# Residue changes in a nanobody against an Mrr-domain protein

The nanobody covers a face of the target built around one helix. E59, R62, R63, V67 and L70 line that helix, flanked by the loop N55–I57, strand residue L78 and a second loop, I91–G94. The surface mixes positive charge with greasy patches. In the starting model, binder residues F52, A58 and L47 lie along the helix, D54 and E98 pair with its arginines, and the third binding loop (CDR3) reaches both target loops.

The target is the Mrr domain-containing protein (restriction endonuclease type IV) from a Candidatus Bathyarchaeota archaeon. All structures here are models, and every effect on binding comes from a computed interface score, not an experiment. Residues are numbered sequentially along each chain.

Target sequence: MASPYIKGRAFEHYVKRKLEAREWIVTRSRGSRGVFDLLAVRNGEIMLIQCKWNNFIDEEERRNLLVKALKAGGIPVLATHINGKVKLIDIRNGKQIKI

Starting nanobody: QVQLQESGGGLVQPGGSLRLSCAASGSISGINSYGWYRQDPGKGRELVALIFSDDATAYAGSVKGRFTISRDNAKNTVYLEMSSLKPEDTAVYYCNAERFRRTVDTIYFWGQGTQVTVSS

## F100→I

F100 sits in CDR3, where its ring rests against target residues I57, D58, E59 and R62. The change keeps a hydrophobic side chain but removes the aromatic ring.

Computed binding goes down sharply, and the starting design remains the current lead. The model gives no reliable placement for I100, so its contacts cannot be read. A likely reason is the loss of the broad, flat ring.

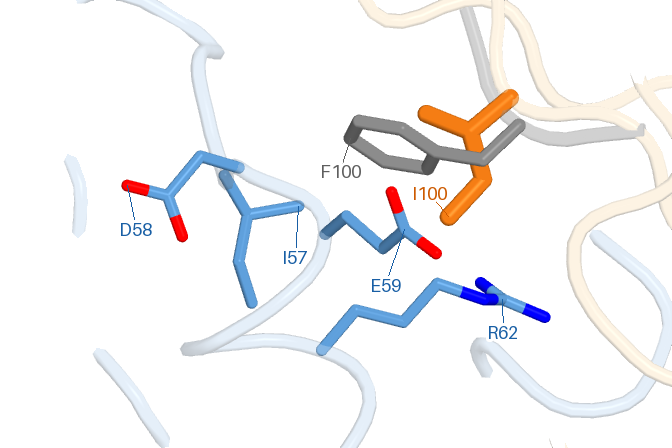
Close-up of F100→I, with the old side chain in gray, the new one in orange and target residues I57, D58, E59 and R62 in blue. Dashes in these pictures mark polar contacts in a single prediction; some don't hold up in repeat predictions, and the text doesn't count them.

## Y59→M

Y59, in CDR2, only grazes target L70. Methionine is flexible and hydrophobic, without the ring or hydroxyl.

Predicted binding is essentially unchanged, so the lead stays. M59 grazes L70 just as lightly. Y108 gains a hydrogen bond to the backbone of target G94, with no visible benefit. The position probably lies too far out to matter much.

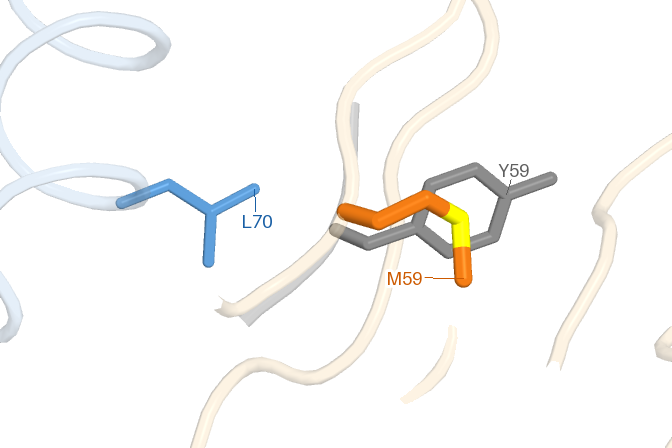
Close-up of Y59→M near target residue L70.

## Y59→L / R102→K

This variant again replaces Y59, now with leucine, and also changes R102, a CDR3 residue lying against target F56. Lysine keeps the positive charge of arginine.

The pair is expected neither to help nor to hurt, and the lead is kept. L59 still grazes L70, while K102 loses steady contact with the target. The contact between R102 and F56 therefore seems to contribute little, although the two changes are not separated here.

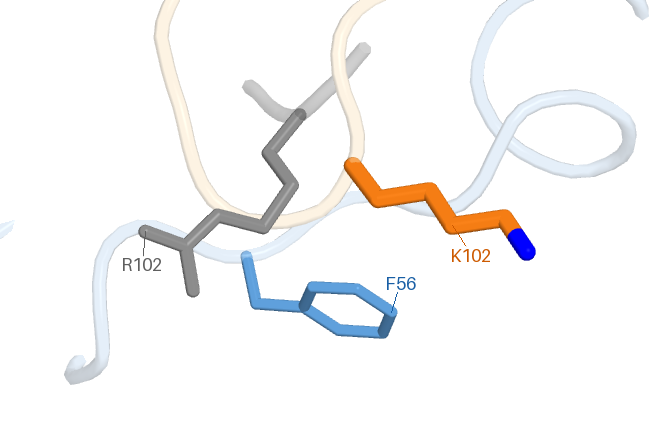
Close-up of R102→K near target residue F56.

## E98→I

E98, in CDR3, forms a salt bridge with target R62. Isoleucine removes the charge and offers a hydrophobic side chain instead.

This change is predicted to improve binding, and the variant becomes the current lead. I98 now lies against R62, and binder N32 gains a hydrogen bond to target E59. Perhaps hydrophobic contact serves better here than the charge pair, though the contacts alone do not prove it.

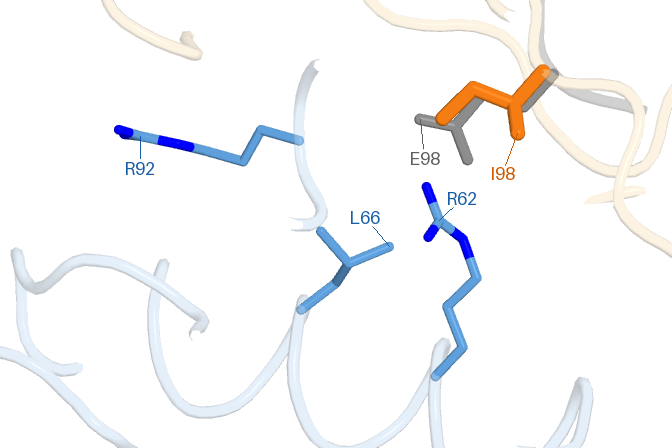
Close-up of E98→I with target residues R62, L66 and R92.

## S33→V

S33, in CDR1, has no steady contact with the target. Valine is similar in size but hydrophobic.

Computed binding goes up, and S33→V is carried forward with E98→I. V33 does not touch the target either. Elsewhere, L50 reaches L66 and T106 gains a hydrogen bond to R62, while Y37 loses its bond to the backbone of R92 and I98 loses its contact with R62. With gains and losses mixed, the cause remains unclear; any effect of V33 is presumably indirect.

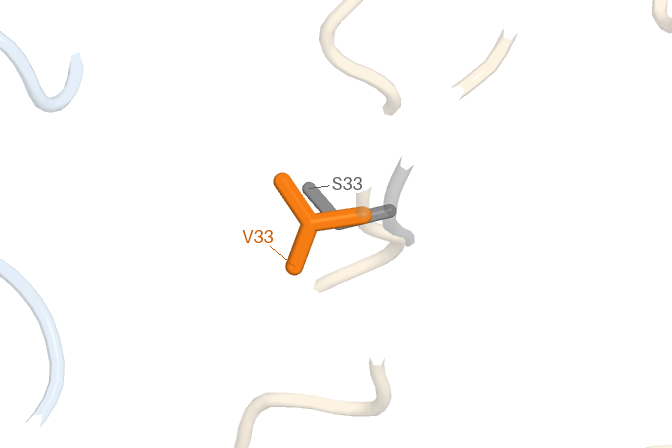
Close-up of S33→V, with no target residue near enough to be drawn.

## F52→E

F52, in CDR2, covers target R63 and V67 on the helix. Glutamate swaps the aromatic ring for a negative charge, which might in principle attract R63.

The change is predicted to impair binding severely, and the lead is unchanged. No dependable pose emerges for E52. A charged side chain probably cannot replace the hydrophobic cover over V67.

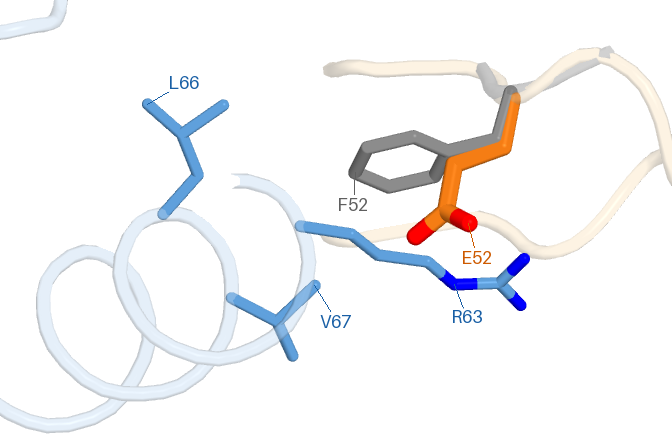
Close-up of F52→E, laid onto the earlier design's pose, with target residues R63, L66 and V67.

## F52→K

The same phenylalanine, still set against R63 and V67, is now exchanged for lysine, which is long and positively charged.

This too is expected to hurt badly, and the lead stays as it was. Again the model cannot place the new side chain with confidence. Lysine shares glutamate's lack of an aromatic surface, and its charge would also be unwelcome beside R63.

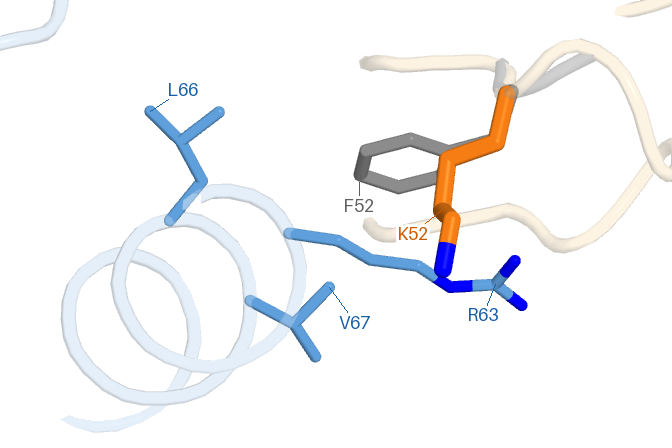
Close-up of F52→K, laid onto the earlier design's pose, with target residues R63, L66 and V67.

## Y108→H

Y108, in CDR3, hydrogen-bonds to the backbone of target I91 and lies against I91, R92, N93 and G94. Histidine is also a ring that can hydrogen-bond, but a smaller and more polar one.

Computed binding falls steeply, and the variant is dropped. H108 still bonds to the target backbone, at R92 and G94, and touches R92 and N93, but contact with I91 is gone. Hydrogen bonding alone is evidently not enough in the model; the larger ring of tyrosine probably matters.

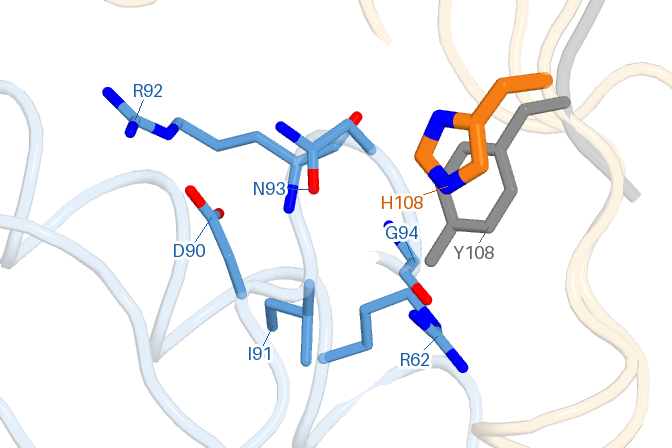
Close-up of Y108→H with target residues R62, D90, I91, R92, N93 and G94.

## Y59→D

Y59 still makes only slight contact with L70. Aspartate is a harsher test: short, polar and negatively charged.

Predicted binding barely moves, and the lead is retained. D59 has the same marginal contact, and Y37 regains its hydrogen bond to the backbone of R92 without a clear gain. A position this peripheral seems able to accept even a charge.

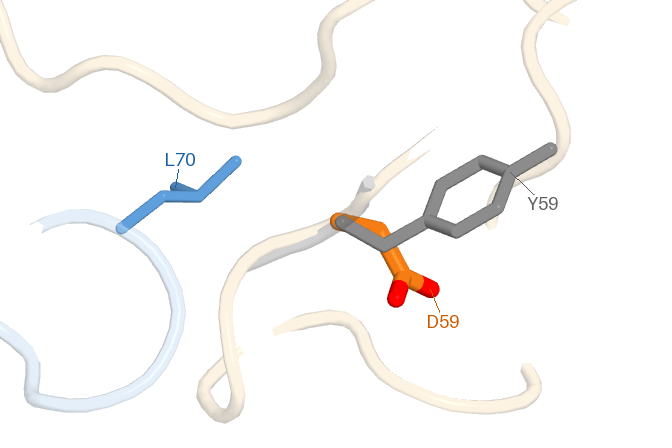
Close-up of Y59→D near target residue L70.

## S53→L

S53, in CDR2, has no steady contact with the target. Leucine is larger and hydrophobic, so it could in principle reach further.

The model shows no meaningful shift in binding, and the lead stands. L53 finds no steady contact either, which would explain the flat result.

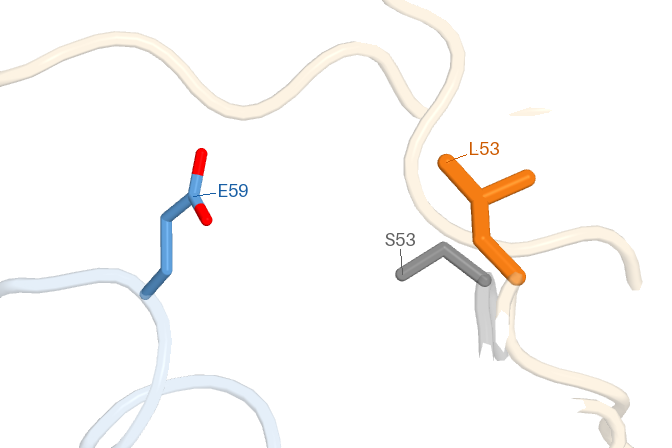
Close-up of S53→L near target residue E59.

## Y59→R / F100→Y

Two changes are made together. Y59, at the edge near L70, becomes arginine; F100, lying against E59 and R62, becomes tyrosine, which keeps the ring and adds a hydroxyl.

The computed effect is neutral, and the lead does not change. R59 still only skims L70, Y100 keeps both of F100's contacts, and Y37 again bonds to the backbone of R92. Retaining an aromatic ring at 100 likely preserves the fit, though the pair was not split.

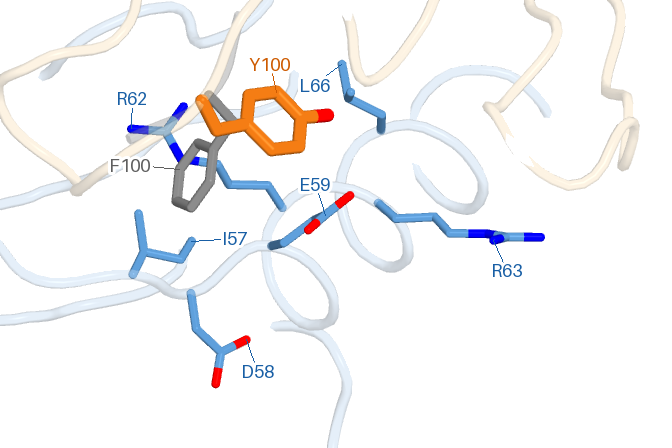
Close-up of F100→Y with target residues I57, D58, E59, R62, R63 and L66.

## Y59→L

Leucine returns at position 59, this time alone, replacing a tyrosine that has little hold on L70.

No real difference in binding is predicted, and the lead is kept. L59 touches L70 as faintly as before, in keeping with a side chain that does little at this edge.

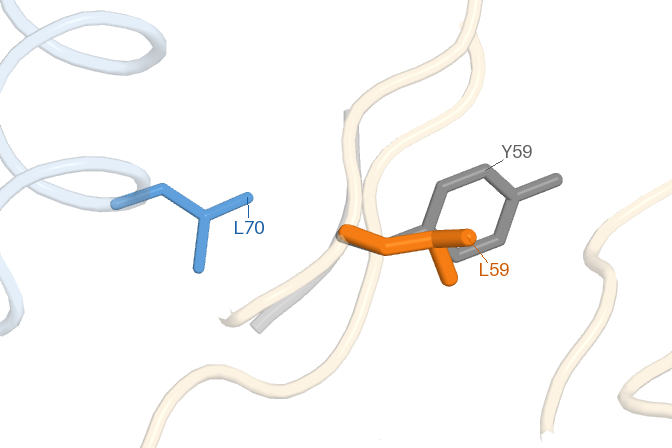
Close-up of Y59→L near target residue L70.

## I98→E

This variant restores the original glutamate in the current lead, where I98 makes only light contact with target I91 and R92.

Computed binding goes down, so isoleucine stays. E98 does re-form its salt bridge with R62, but L50 loses L66 and T106 loses its hydrogen bond to R62. The regained charge pair apparently does not make up for what isoleucine provides.

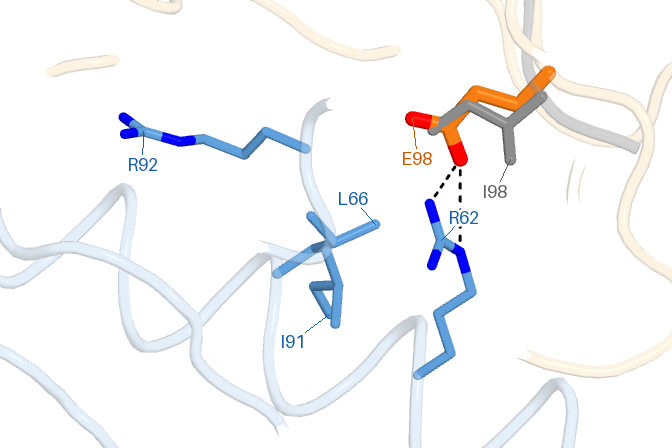
Close-up of I98→E with target residues R62, L66, I91 and R92.

## F100→W / T106→S

F100, against E59 and R62, becomes the larger aromatic tryptophan. T106, whose side chain hydrogen-bonds to R62, becomes serine, which is smaller but keeps the hydroxyl.

Together they are predicted to improve binding, and both enter the lead. W100 extends its contact to R63, and S106 keeps the bond to R62. V104 gains a backbone-to-backbone hydrogen bond with N55 and contact with T80, while L50 loses L66. The wider ring may help, but the two changes cannot be credited separately.

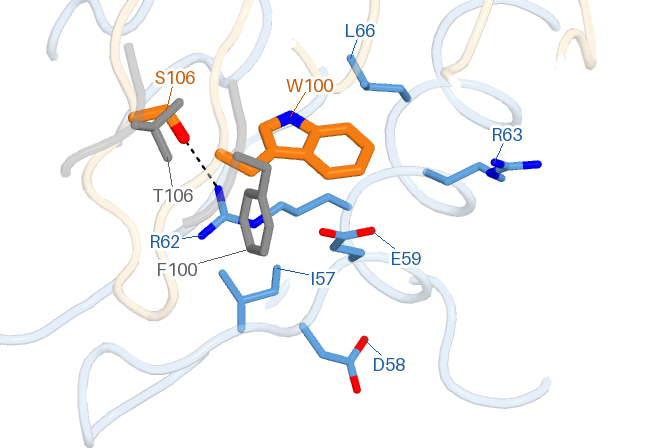
Close-up of F100→W / T106→S with target residues I57, D58, E59, R62, R63 and L66.

## T103→G

T103, in CDR3, lies against N55 and F56, and its backbone hydrogen-bonds to R62. Glycine removes the side chain entirely.

The change is expected to help, and G103 joins the lead. Its backbone keeps the bond to R62 and adds one with the backbone of I57, while L50 regains L66. In exchange, N32 loses E59, and the backbone bonds of R102 to I57 and V104 to N55 disappear. Glycine's small size may let the loop settle differently against the target.

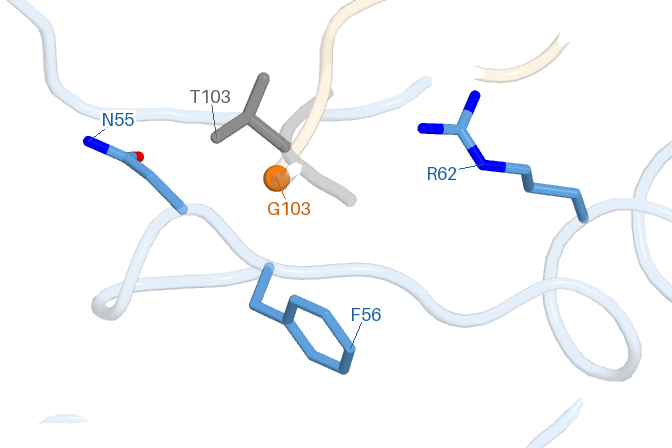
Close-up of T103→G with target residues N55, F56 and R62.

## D105→E

D105, in CDR3, hydrogen-bonds to R62 through its backbone. Glutamate keeps the charge on a longer side chain.

Binding is predicted to stay level, and D105 remains. The same backbone bond persists in E105, which fits a contact that does not depend on the side chain.

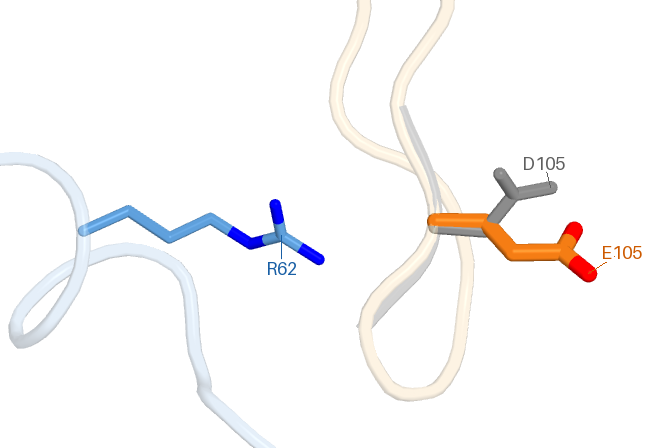
Close-up of D105→E near target residue R62.

## The final design

The best design overall is the lead reached with T103→G. It carries S33→V, E98→I, F100→W, T103→G and T106→S, and its computed binding is far better than that of the starting nanobody.

Final nanobody: QVQLQESGGGLVQPGGSLRLSCAASGSISGINVYGWYRQDPGKGRELVALIFSDDATAYAGSVKGRFTISRDNAKNTVYLEMSSLKPEDTAVYYCNAIRWRRGVDSIYFWGQGTQVTVSS

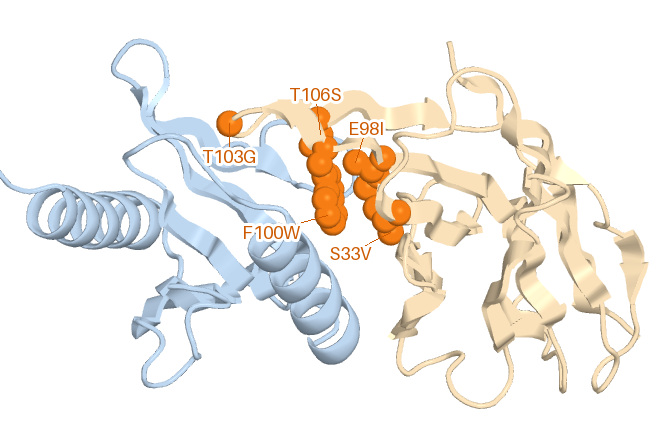
The whole final complex, with the target in pale blue, the binder in pale orange and the side chains that differ from the start as orange spheres.

## What this target wants from a binder

The predictions favor hydrophobic and aromatic cover on the helix, joined to a CDR3 that hydrogen-bonds with the neighboring loops. Position 52 wants to keep its phenylalanine over R63 and V67; either charge there is strongly disfavored. Position 100 needs an aromatic ring beside E59 and R62. Isoleucine fails, tyrosine appears tolerated, and tryptophan is promising, though those last two were tested only alongside other changes.

Position 108 favors tyrosine, which combines a hydrogen bond to the backbone of I91 with broad contact along I91–G94; histidine is a poor substitute. At 98, isoleucine is preferred over glutamate in both comparisons, so an available salt bridge to R62 is not automatically the better choice. Glycine suits 103, where backbone bonds to I57 and R62 matter more than a side chain. A small hydroxyl residue at 106 keeps a bond to R62, but the value of serine over threonine is unresolved.

Valine at 33 is favored for reasons the contacts do not show. Positions 53 and 59 are tolerant and offer little leverage, as does lengthening the acid at 105. D54 keeps its salt bridge with R63 in the final model; it was never varied, so its importance remains an inference.